The target is a Sphingobium protein with a gamma-glutamylcyclotransferase AIG2-like domain, and the sequence shown may cover only that domain. Its binding site spans helices, strands and loops, mixing charged side chains with aromatic and aliphatic ones.

Target sequence: MNSPFRLFTYGQLMPGGTGYQTLGLEHRTRHLGPDRVAGRLYHLGDYPGLITGAHGIVQGEVLEFEEPGLIEEIDLYELYDPENPVGSEYRRIEVDLLDSPRRVWTYEYNRTVRDRPIIATGNWRMR

The starting binder is an antibody Fv: VH: EVQLVQSGAEVKKPGSSVKVSCKASGGSFSNLIISWVRQAPGQGLEWMGVIDSGLGTADYAQKFQGRVTITADESTSTAYMELSSLRSEDTAVYYCARPLPPKSRFAFHYWGQGTLVTVSS VL: NFMLTQPHSVSESPGKTVTISCTRSSGSIDDRDVQWYQQRPGSAPTTVIYRNDQRPSGVPDRFSGSIDSSSNSASLTISGLKTEDEADYYCQSRDESLNAAVFGGGTKLTVL

This is the structural model for those sequences.
Amino acid sequence: MNSPFRLFTYGQLMPGGTGYQTLGLEHRTRHLGPDRVAGRLYHLGDYPGLITGAHGIVQGEVLEFEEPGLIEEIDLYELYDPENPVGSEYRRIEVDLLDSPRRVWTYEYNRTVRDRPIIATGNWRMR
Amino acid sequence: EVQLVQSGAEVKKPGSSVKVSCKASGGSFSNLIISWVRQAPGQGLEWMGVIDSGLGTADYAQKFQGRVTITADESTSTAYMELSSLRSEDTAVYYCARPLPPKSRFAFHYWGQGTLVTVSS
Amino acid sequence: NFMLTQPHSVSESPGKTVTISCTRSSGSIDDRDVQWYQQRPGSAPTTVIYRNDQRPSGVPDRFSGSIDSSSNSASLTISGLKTEDEADYYCQSRDESLNAAVFGGGTKLTVL
Repeated sequence: MNSPFRLFTYGQLMPGGTGYQTLGLEHRTRHLGPDRVAGRLYHLGDYPGLITGAHGIVQGEVLEFEEPGLIEEIDLYELYDPENPVGSEYRRIEVDLLDSPRRVWTYEYNRTVRDRPIIATGNWRMR
Repeated sequence: EVQLVQSGAEVKKPGSSVKVSCKASGGSFSNLIISWVRQAPGQGLEWMGVIDSGLGTADYAQKFQGRVTITADESTSTAYMELSSLRSEDTAVYYCARPLPPKSRFAFHYWGQGTLVTVSS
Repeated sequence: NFMLTQPHSVSESPGKTVTISCTRSSGSIDDRDVQWYQQRPGSAPTTVIYRNDQRPSGVPDRFSGSIDSSSNSASLTISGLKTEDEADYYCQSRDESLNAAVFGGGTKLTVL
């Protein structure tokens, strides 16, 4: 019996986002509602990057799912290779939610953000 | 390695239709996201539309709305572009293109070899 | 609902540096990814820059991309010019309101 996956989304995978639509997540996940994580959100153009840490707040939406294989599909979409985490553009990591007492999965950006604008709102929808 | 292989050149009469295929191979992403871009002789690149097989729908450039139909067959990893009511100004090389990463839908990293479509009487 | 304007042609000598501009007519260049494509005569385009400043694997580091917010433009810079760099170059960005790609008019680079 598999425990459900819970995923903090902050970009294209949020409800209504292009990744959410492409992966059919409306029909494959339960939306647990908004939450926040500690970190900074960077503008990478068509999508954002999260860097976790104590110096900011990132707003997002939590999705829950149990479908076997869905996490692997999402990994592929997010450019995370579990066989090569260091070489991946994003890494899937666990993070503490700020508005609920849970640790959930999220995708942390794994490239330099030195020359990328910070999204000051911490909210991709209000970028 | 990711490759996009297109169907061969075509000569068409005005008023007819053409259907160009684009077979994708390689890569790890299962959903087929393919844009079509054309280039008339001596002209620049012109985006025509995109299919996302996961969504099951296509988006079209306004100029081609009503004349172009873009479809995909995931089981064969092949996208198709059909352009109807052909005119001489539709003479062009037609390219298919695939994004990398998939979430950058319009970062066309992989390109087919191109298909010349000549419309003449 | 915007255009990307490029110079029609640029030229420079081998070993030198050239910069090709790409100016957005409305809205902010900062809010959209900019790609750059190289197209040699008779060939399909190839990507030399994506997401403003990223190089695909195999593209030499003498190719670089940048954004200038004050002029609302993107730039492709090619240093150490080689004769094989002689090609047409296109910038491209996304129109999110139309879910569409927008190409610049293209720039012919001549290496003399």

Binder residues are marked HC (heavy chain) or LC (light chain) and numbered sequentially along each chain. All structures and binding changes here are computed predictions, not measurements. Each candidate is compared with its parent, the best design up to that point.

## Candidate 1: CDR-H1 and CDR-H2

What do the conservative mutations HC S28T/D52N do?

Predicted affinity falls, and the starting design remains the parent. There, HC Ser28 grazes target Leu76 and HC Asp52 hydrogen-bonds to target Thr22. Neutral asparagine may accept that bond less well than aspartate, but the candidate cannot be placed reliably on the target, so the cause stays uncertain.

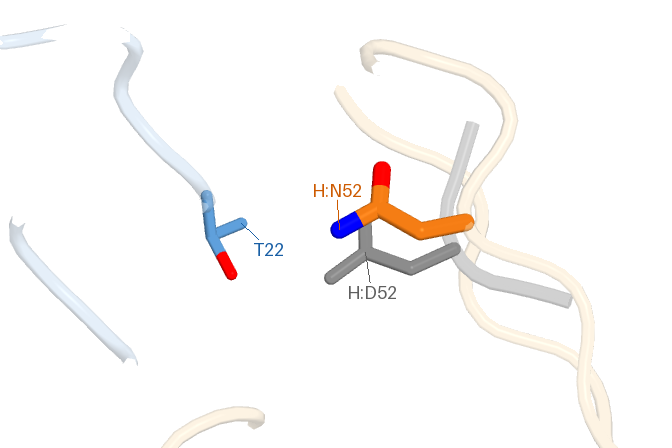
HC D52N is overlaid on the parent's pose near target Thr22, with the old side chain gray, the new one orange and the target residue blue. Here and below, any dashes link polar atoms that lie close in one sampled model; the text counts only contacts that most of the models share.

## Candidate 2: Two aspartates in CDR-L1

How does LC D30Q/D31Y fare?

It brings a large predicted gain, and both mutations are carried forward. LC Asp30 has no lasting contact, and LC Asp31 only brushes target His43. In their place, LC Gln30 rests against target Pro117, while LC Tyr31 lies against both His43 and Pro117. HC Asn31 also gains a hydrogen bond to target Thr22. Histidine and proline rings are good partners for an aromatic side chain, which may explain the gain, though the two mutations share the credit.

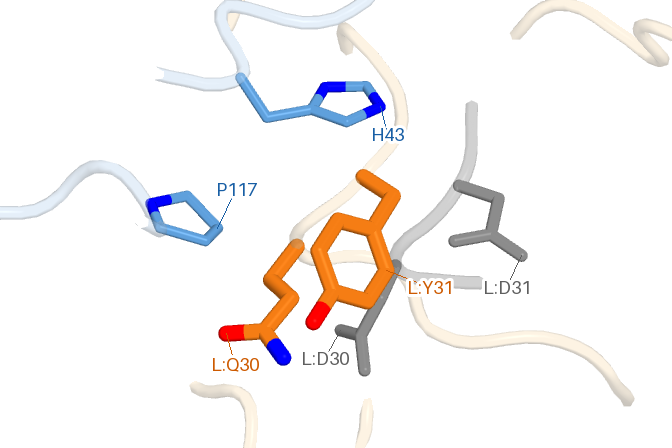
LC D30Q/D31Y is shown with target His43 and Pro117.

## Candidate 3: Asparagine in CDR-L1

What happens with LC Y31N?

Computed binding goes down, so the tyrosine stays. LC Asn31 still meets target His43 and Pro117, but LC Gln30 loses its contact with Pro117, and the HC contacts around target Thr22 rearrange. A small amide probably covers this patch less well than a broad ring, even when it reaches the same residues.

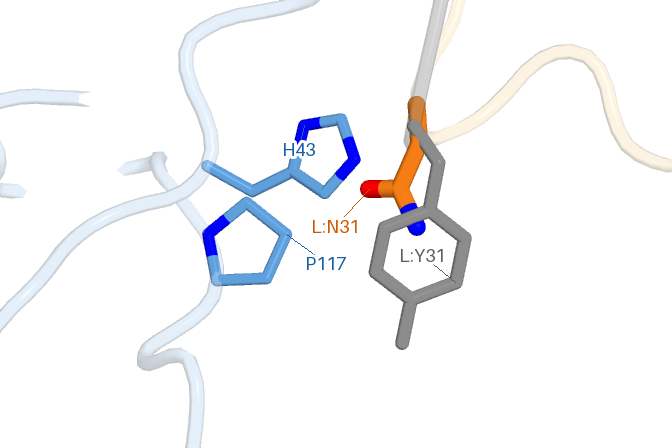
LC Y31N appears beside target His43 and Pro117.

## Candidate 4: CDR-H2 and CDR-H3

Which way does HC G54V/P101T move the prediction?

Predicted affinity rises, making this the new parent. HC Gly54 hardly reaches target Gln21 and Thr22, whereas HC Val54 sits against Thr22, plausibly offering nonpolar surface to its methyl group. HC Thr101 keeps the proline's contact with target Leu79. Elsewhere, HC Phe29 moves from target Leu23 and Tyr77 to Leu76, HC Ser104 settles against target Asp46, and HC Asn31 loses a hydrogen bond to the backbone of target Thr22. Neither mutation can be credited alone.

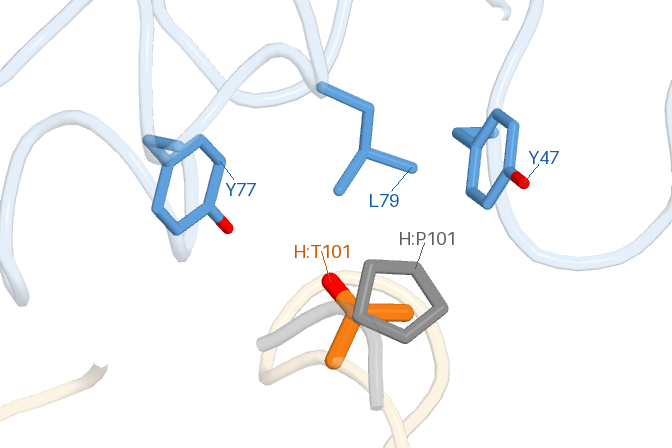
HC P101T is shown with target Tyr47, Tyr77 and Leu79.

## Candidate 5: Serine in CDR-L1

What is the effect of LC Y31S?

It is predicted to be harmful and is not kept. LC Ser31 holds on to target His43 but loses the tyrosine's contact with target Pro117. Serine retains a hydroxyl, yet seems too short to span both rings.

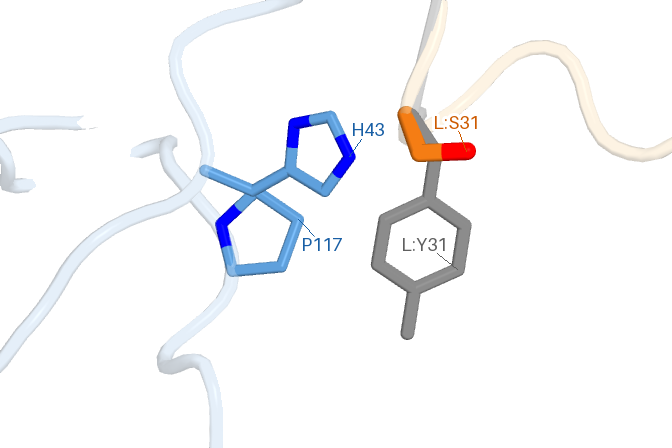
LC Y31S is drawn with target His43 and Pro117.

## Candidate 6: CDR-L1 and CDR-L3

What about the pair LC Y31S/R94G?

Computed binding goes down sharply, and the parent stands. LC Ser31 gives up target His43 and Pro117 and merely skims Gly45 and Asp46. LC Gly94 cannot replace the arginine's salt bridge to target Asp46. The binder shifts, and HC Lys103 loses its close fit against target Gln12 and Leu79. Since LC Y31S alone costs less in the same parent, removing the arginine appears to add to the loss.

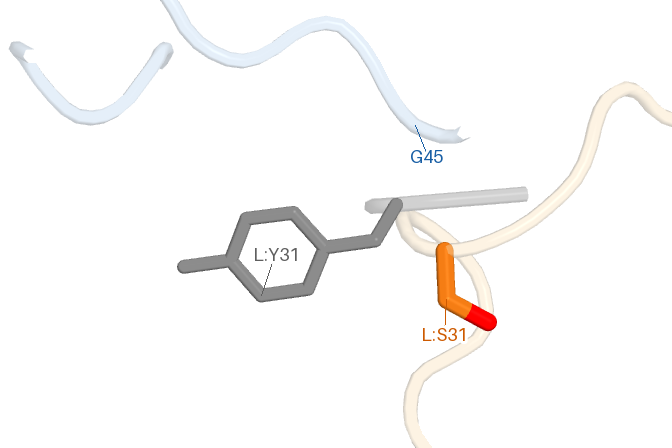
LC Y31S is shown near target Gly45, with the parent overlaid on the candidate's pose.

## Candidate 7: CDR-H3 and CDR-L3

What follows from combining HC K103I with LC E96Y?

The result is a large predicted loss, and neither mutation is kept. In the parent, HC Lys103 nestles among target Gln12, Tyr47, Tyr77 and Leu79, with a backbone hydrogen bond to Gln12 and a salt bridge to Glu78. LC Glu96 only grazes target Arg127. Isoleucine lacks lysine's reach and charge, making it the likelier cause, but the mutations come together and the candidate has no dependable modelled placement.

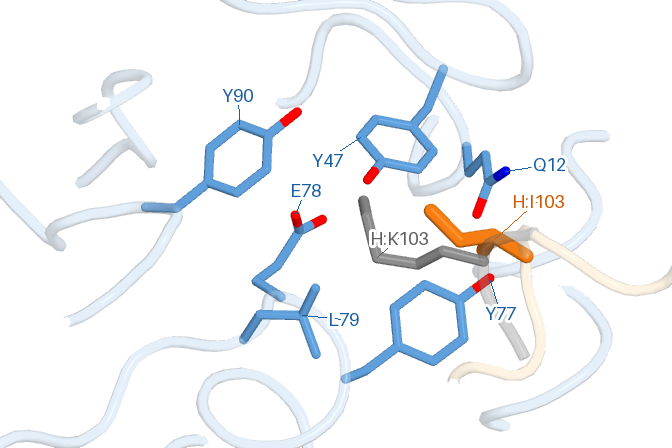
HC K103I is overlaid on the parent's pose among target Gln12, Tyr47, Tyr77, Glu78, Leu79 and Tyr90.

## Candidate 8: Proline in CDR-H3

How does the design respond to HC R105P?

Computed binding goes up, and the proline joins the parent. Old and new residues alike make only glancing contact with target Asp46, and neighboring HC Ser104 loses its hydrogen bond and close contact with that aspartate. The contacts do not explain the gain. Proline may steady the loop by restricting its backbone, but that is conjecture.

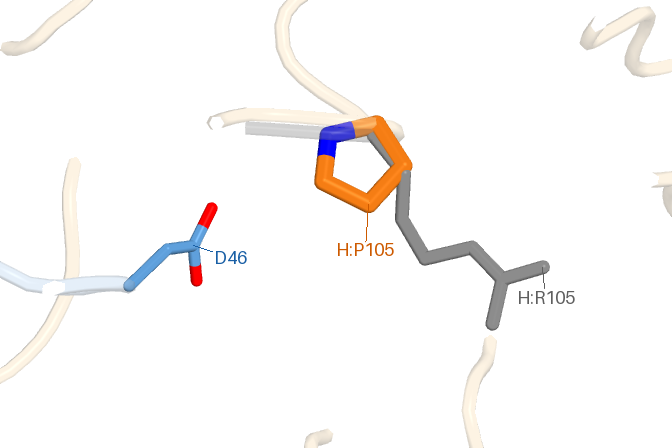
HC R105P appears near target Asp46.

## Candidate 9: Neighbors in CDR-L1

Where does LC Q30G/Y31S lead?

Predicted affinity falls steeply, leaving the parent in place. Both positions lose target Pro117, and LC Ser31 also loses target His43, leaving only faint contacts with Arg116 and Gly45. New HC contacts around target Tyr77 and Leu79 do not compensate, and HC Val54 parts from target Thr22. Shortening both side chains probably removes this loop's foothold.

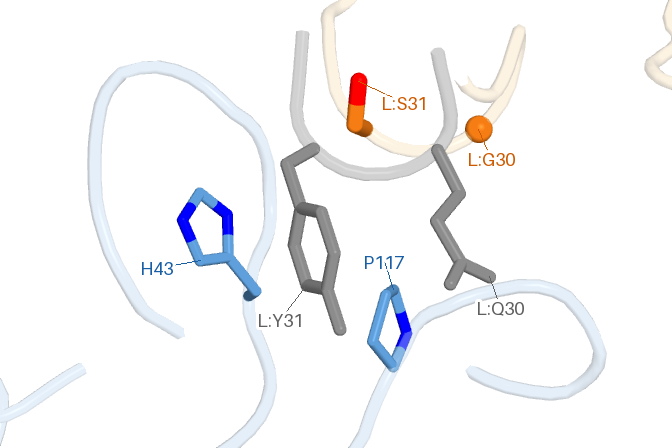
LC Q30G/Y31S is shown with target His43 and Pro117.

## Candidate 10: CDR-H2 and CDR-L3

What do HC V54Y and LC R94I do together?

They are predicted to be harmful, and the parent is retained. HC Tyr54 lies against target Thr22, as valine does. LC Ile94 scarcely reaches target Asp46, so the salt bridge is gone, and LC Arg32 comes near the like charge of target Arg127. Poorer charge pairing is a plausible cause, although the bulkier tyrosine may contribute.

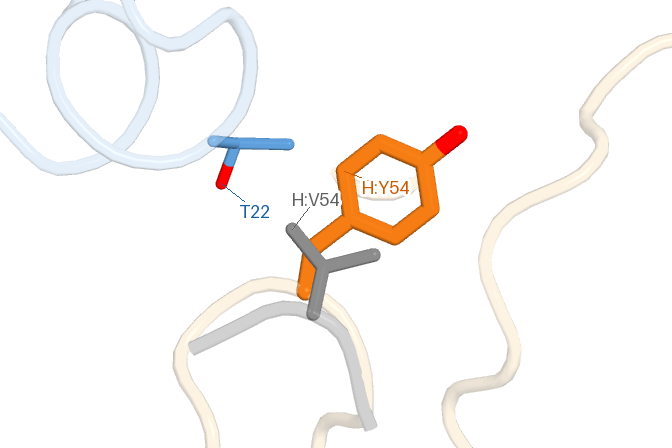
HC V54Y is drawn beside target Thr22.

## Candidate 11: CDR-H1 and CDR-H2

How does HC N31R/V54T compare with the parent?

It shows a large predicted loss and is set aside. HC Arg31 presses against target Thr22 and hydrogen-bonds to it, where asparagine only brushes it. Meanwhile, HC Thr54 loses most of valine's contact with the same residue. Threonine is shaped like valine but more polar, so this spot may prefer a nonpolar group, or the long, charged arginine may be costly to accommodate. An added hydrogen bond does not guarantee a predicted gain.

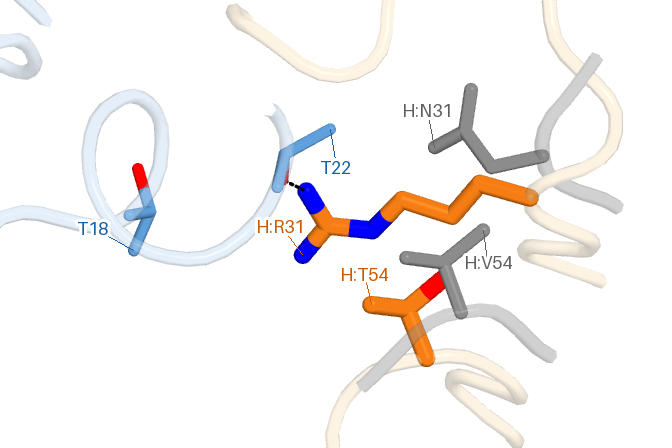
HC N31R/V54T is shown with target Thr18 and Thr22.

## Candidate 12: CDR-L1 and CDR-L3 revisited

What does LC Y31S/R94G do now that the parent carries HC Pro105?

Predicted affinity again falls sharply, and the parent is unchanged. The tyrosine's contacts with target His43 and Pro117 disappear, along with the arginine's salt bridge to target Asp46. The binder shifts, drawing HC Val54 off target Thr22 and loosening HC Lys103 from target Gln12 and Leu79. Neither the proline nor new contacts from HC Phe29 appear to make up for this.

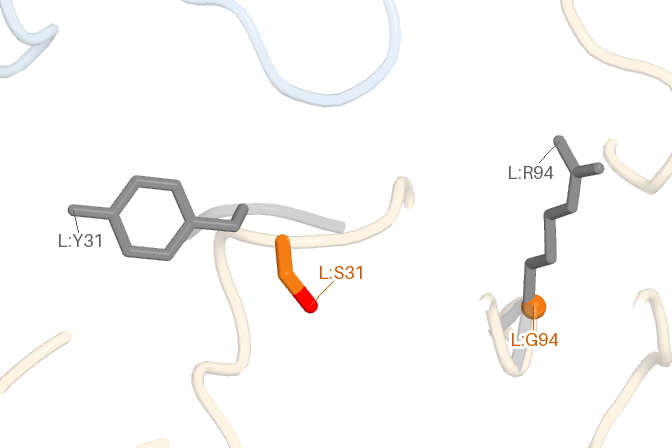
LC Y31S/R94G is shown with the parent overlaid on the candidate's pose and no target residue near enough to draw.

## Candidate 13: CDR-H3 and CDR-L2

What comes of pairing HC P102M with LC R51V?

Computed binding goes down by a wide margin, so both are dropped. HC Met102 keeps the proline's contact with target Tyr77 and adds Thr22. The parent's LC Arg51, however, hydrogen-bonds to target Tyr47 and the Leu44 backbone, leans on Tyr47 and forms a salt bridge with Glu89. LC Val51 does none of this and just grazes target Arg116. Losing that network is the likelier cause, though the methionine is not tested alone.

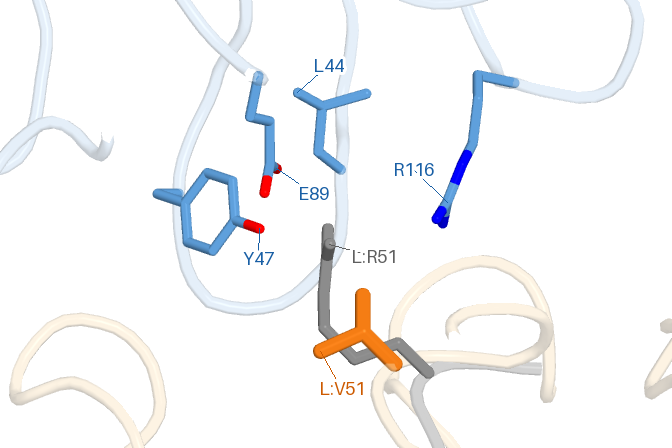
LC R51V appears with target Leu44, Tyr47, Glu89 and Arg116.

## Candidate 14: Serine and asparagine in CDR-L1

What is the outcome of LC Y31S/R32N?

The pair is predicted to be very harmful, and the parent stays. LC Asn32 gains a hydrogen bond to target Asp46, where arginine only skims His43 and Gly45. But LC Ser31 loses target Pro117 and most of the His43 contact, and LC Asp33 loses its salt bridge to target Arg116. The new bond seems a poor trade, although the blame cannot be divided between the mutations.

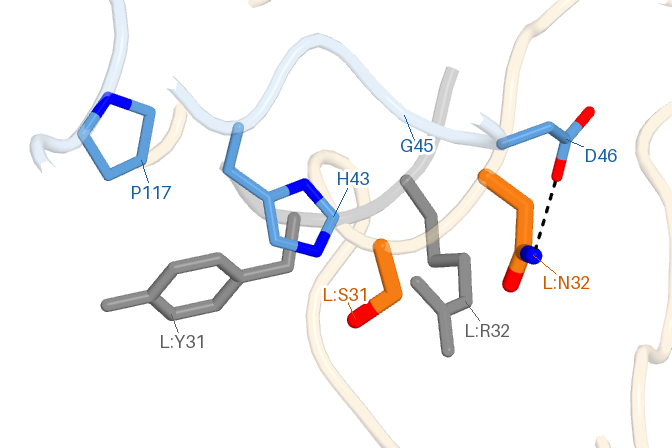
LC Y31S/R32N is shown with target His43, Gly45, Asp46 and Pro117.

## What the predictions favor

The best design overall is candidate 8, which carries HC G54V/P101T/R105P and LC D30Q/D31Y. It shows a large predicted gain over the start, and its interface is modelled with confidence.

Its sequence: VH: EVQLVQSGAEVKKPGSSVKVSCKASGGSFSNLIISWVRQAPGQGLEWMGVIDSVLGTADYAQKFQGRVTITADESTSTAYMELSSLRSEDTAVYYCARPLTPKSPFAFHYWGQGTLVTVSS VL: NFMLTQPHSVSESPGKTVTISCTRSSGSIQYRDVQWYQQRPGSAPTTVIYRNDQRPSGVPDRFSGSIDSSSNSASLTISGLKTEDEADYYCQSRDESLNAAVFGGGTKLTVL

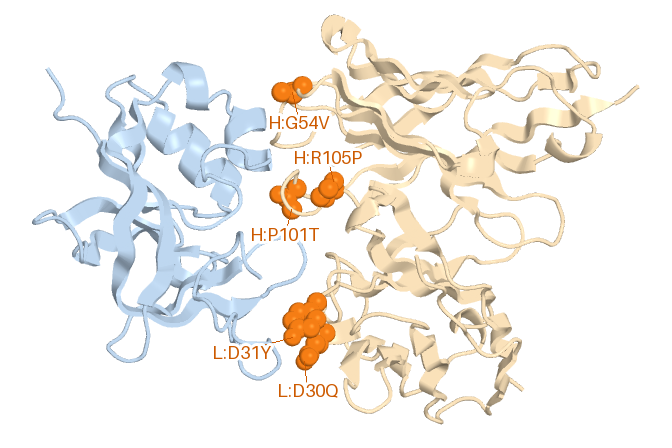
The final complex is shown with the target pale blue, the binder pale orange and the side chains that differ from the start as orange spheres.

What does this target want from a binder?

The clearest predicted preference is for a broad aromatic side chain at LC 31, against target His43 and Pro117, where tyrosine outranks both asparagine and serine as single mutations. LC Gln30 adds contact beside it.

The predictions also favor long, positive side chains facing the target's acids: HC Lys103 for Glu78, LC Arg51 for Glu89 and LC Arg94 for Asp46. This evidence comes from paired mutations, so each residue's share is less certain.

Along the target's helices and the adjoining loop, the favored contacts are largely nonpolar: HC Val54 with Thr22, HC Phe29 with Leu76, HC Pro102 with Tyr77 and HC Thr101 with Leu79. Proline is preferred to arginine at HC 105, despite little direct contact.

The predictions argue against small polar residues at LC 31, against replacing the three positive anchors with glycine or branched nonpolar residues, and against giving up close packing for an isolated hydrogen bond.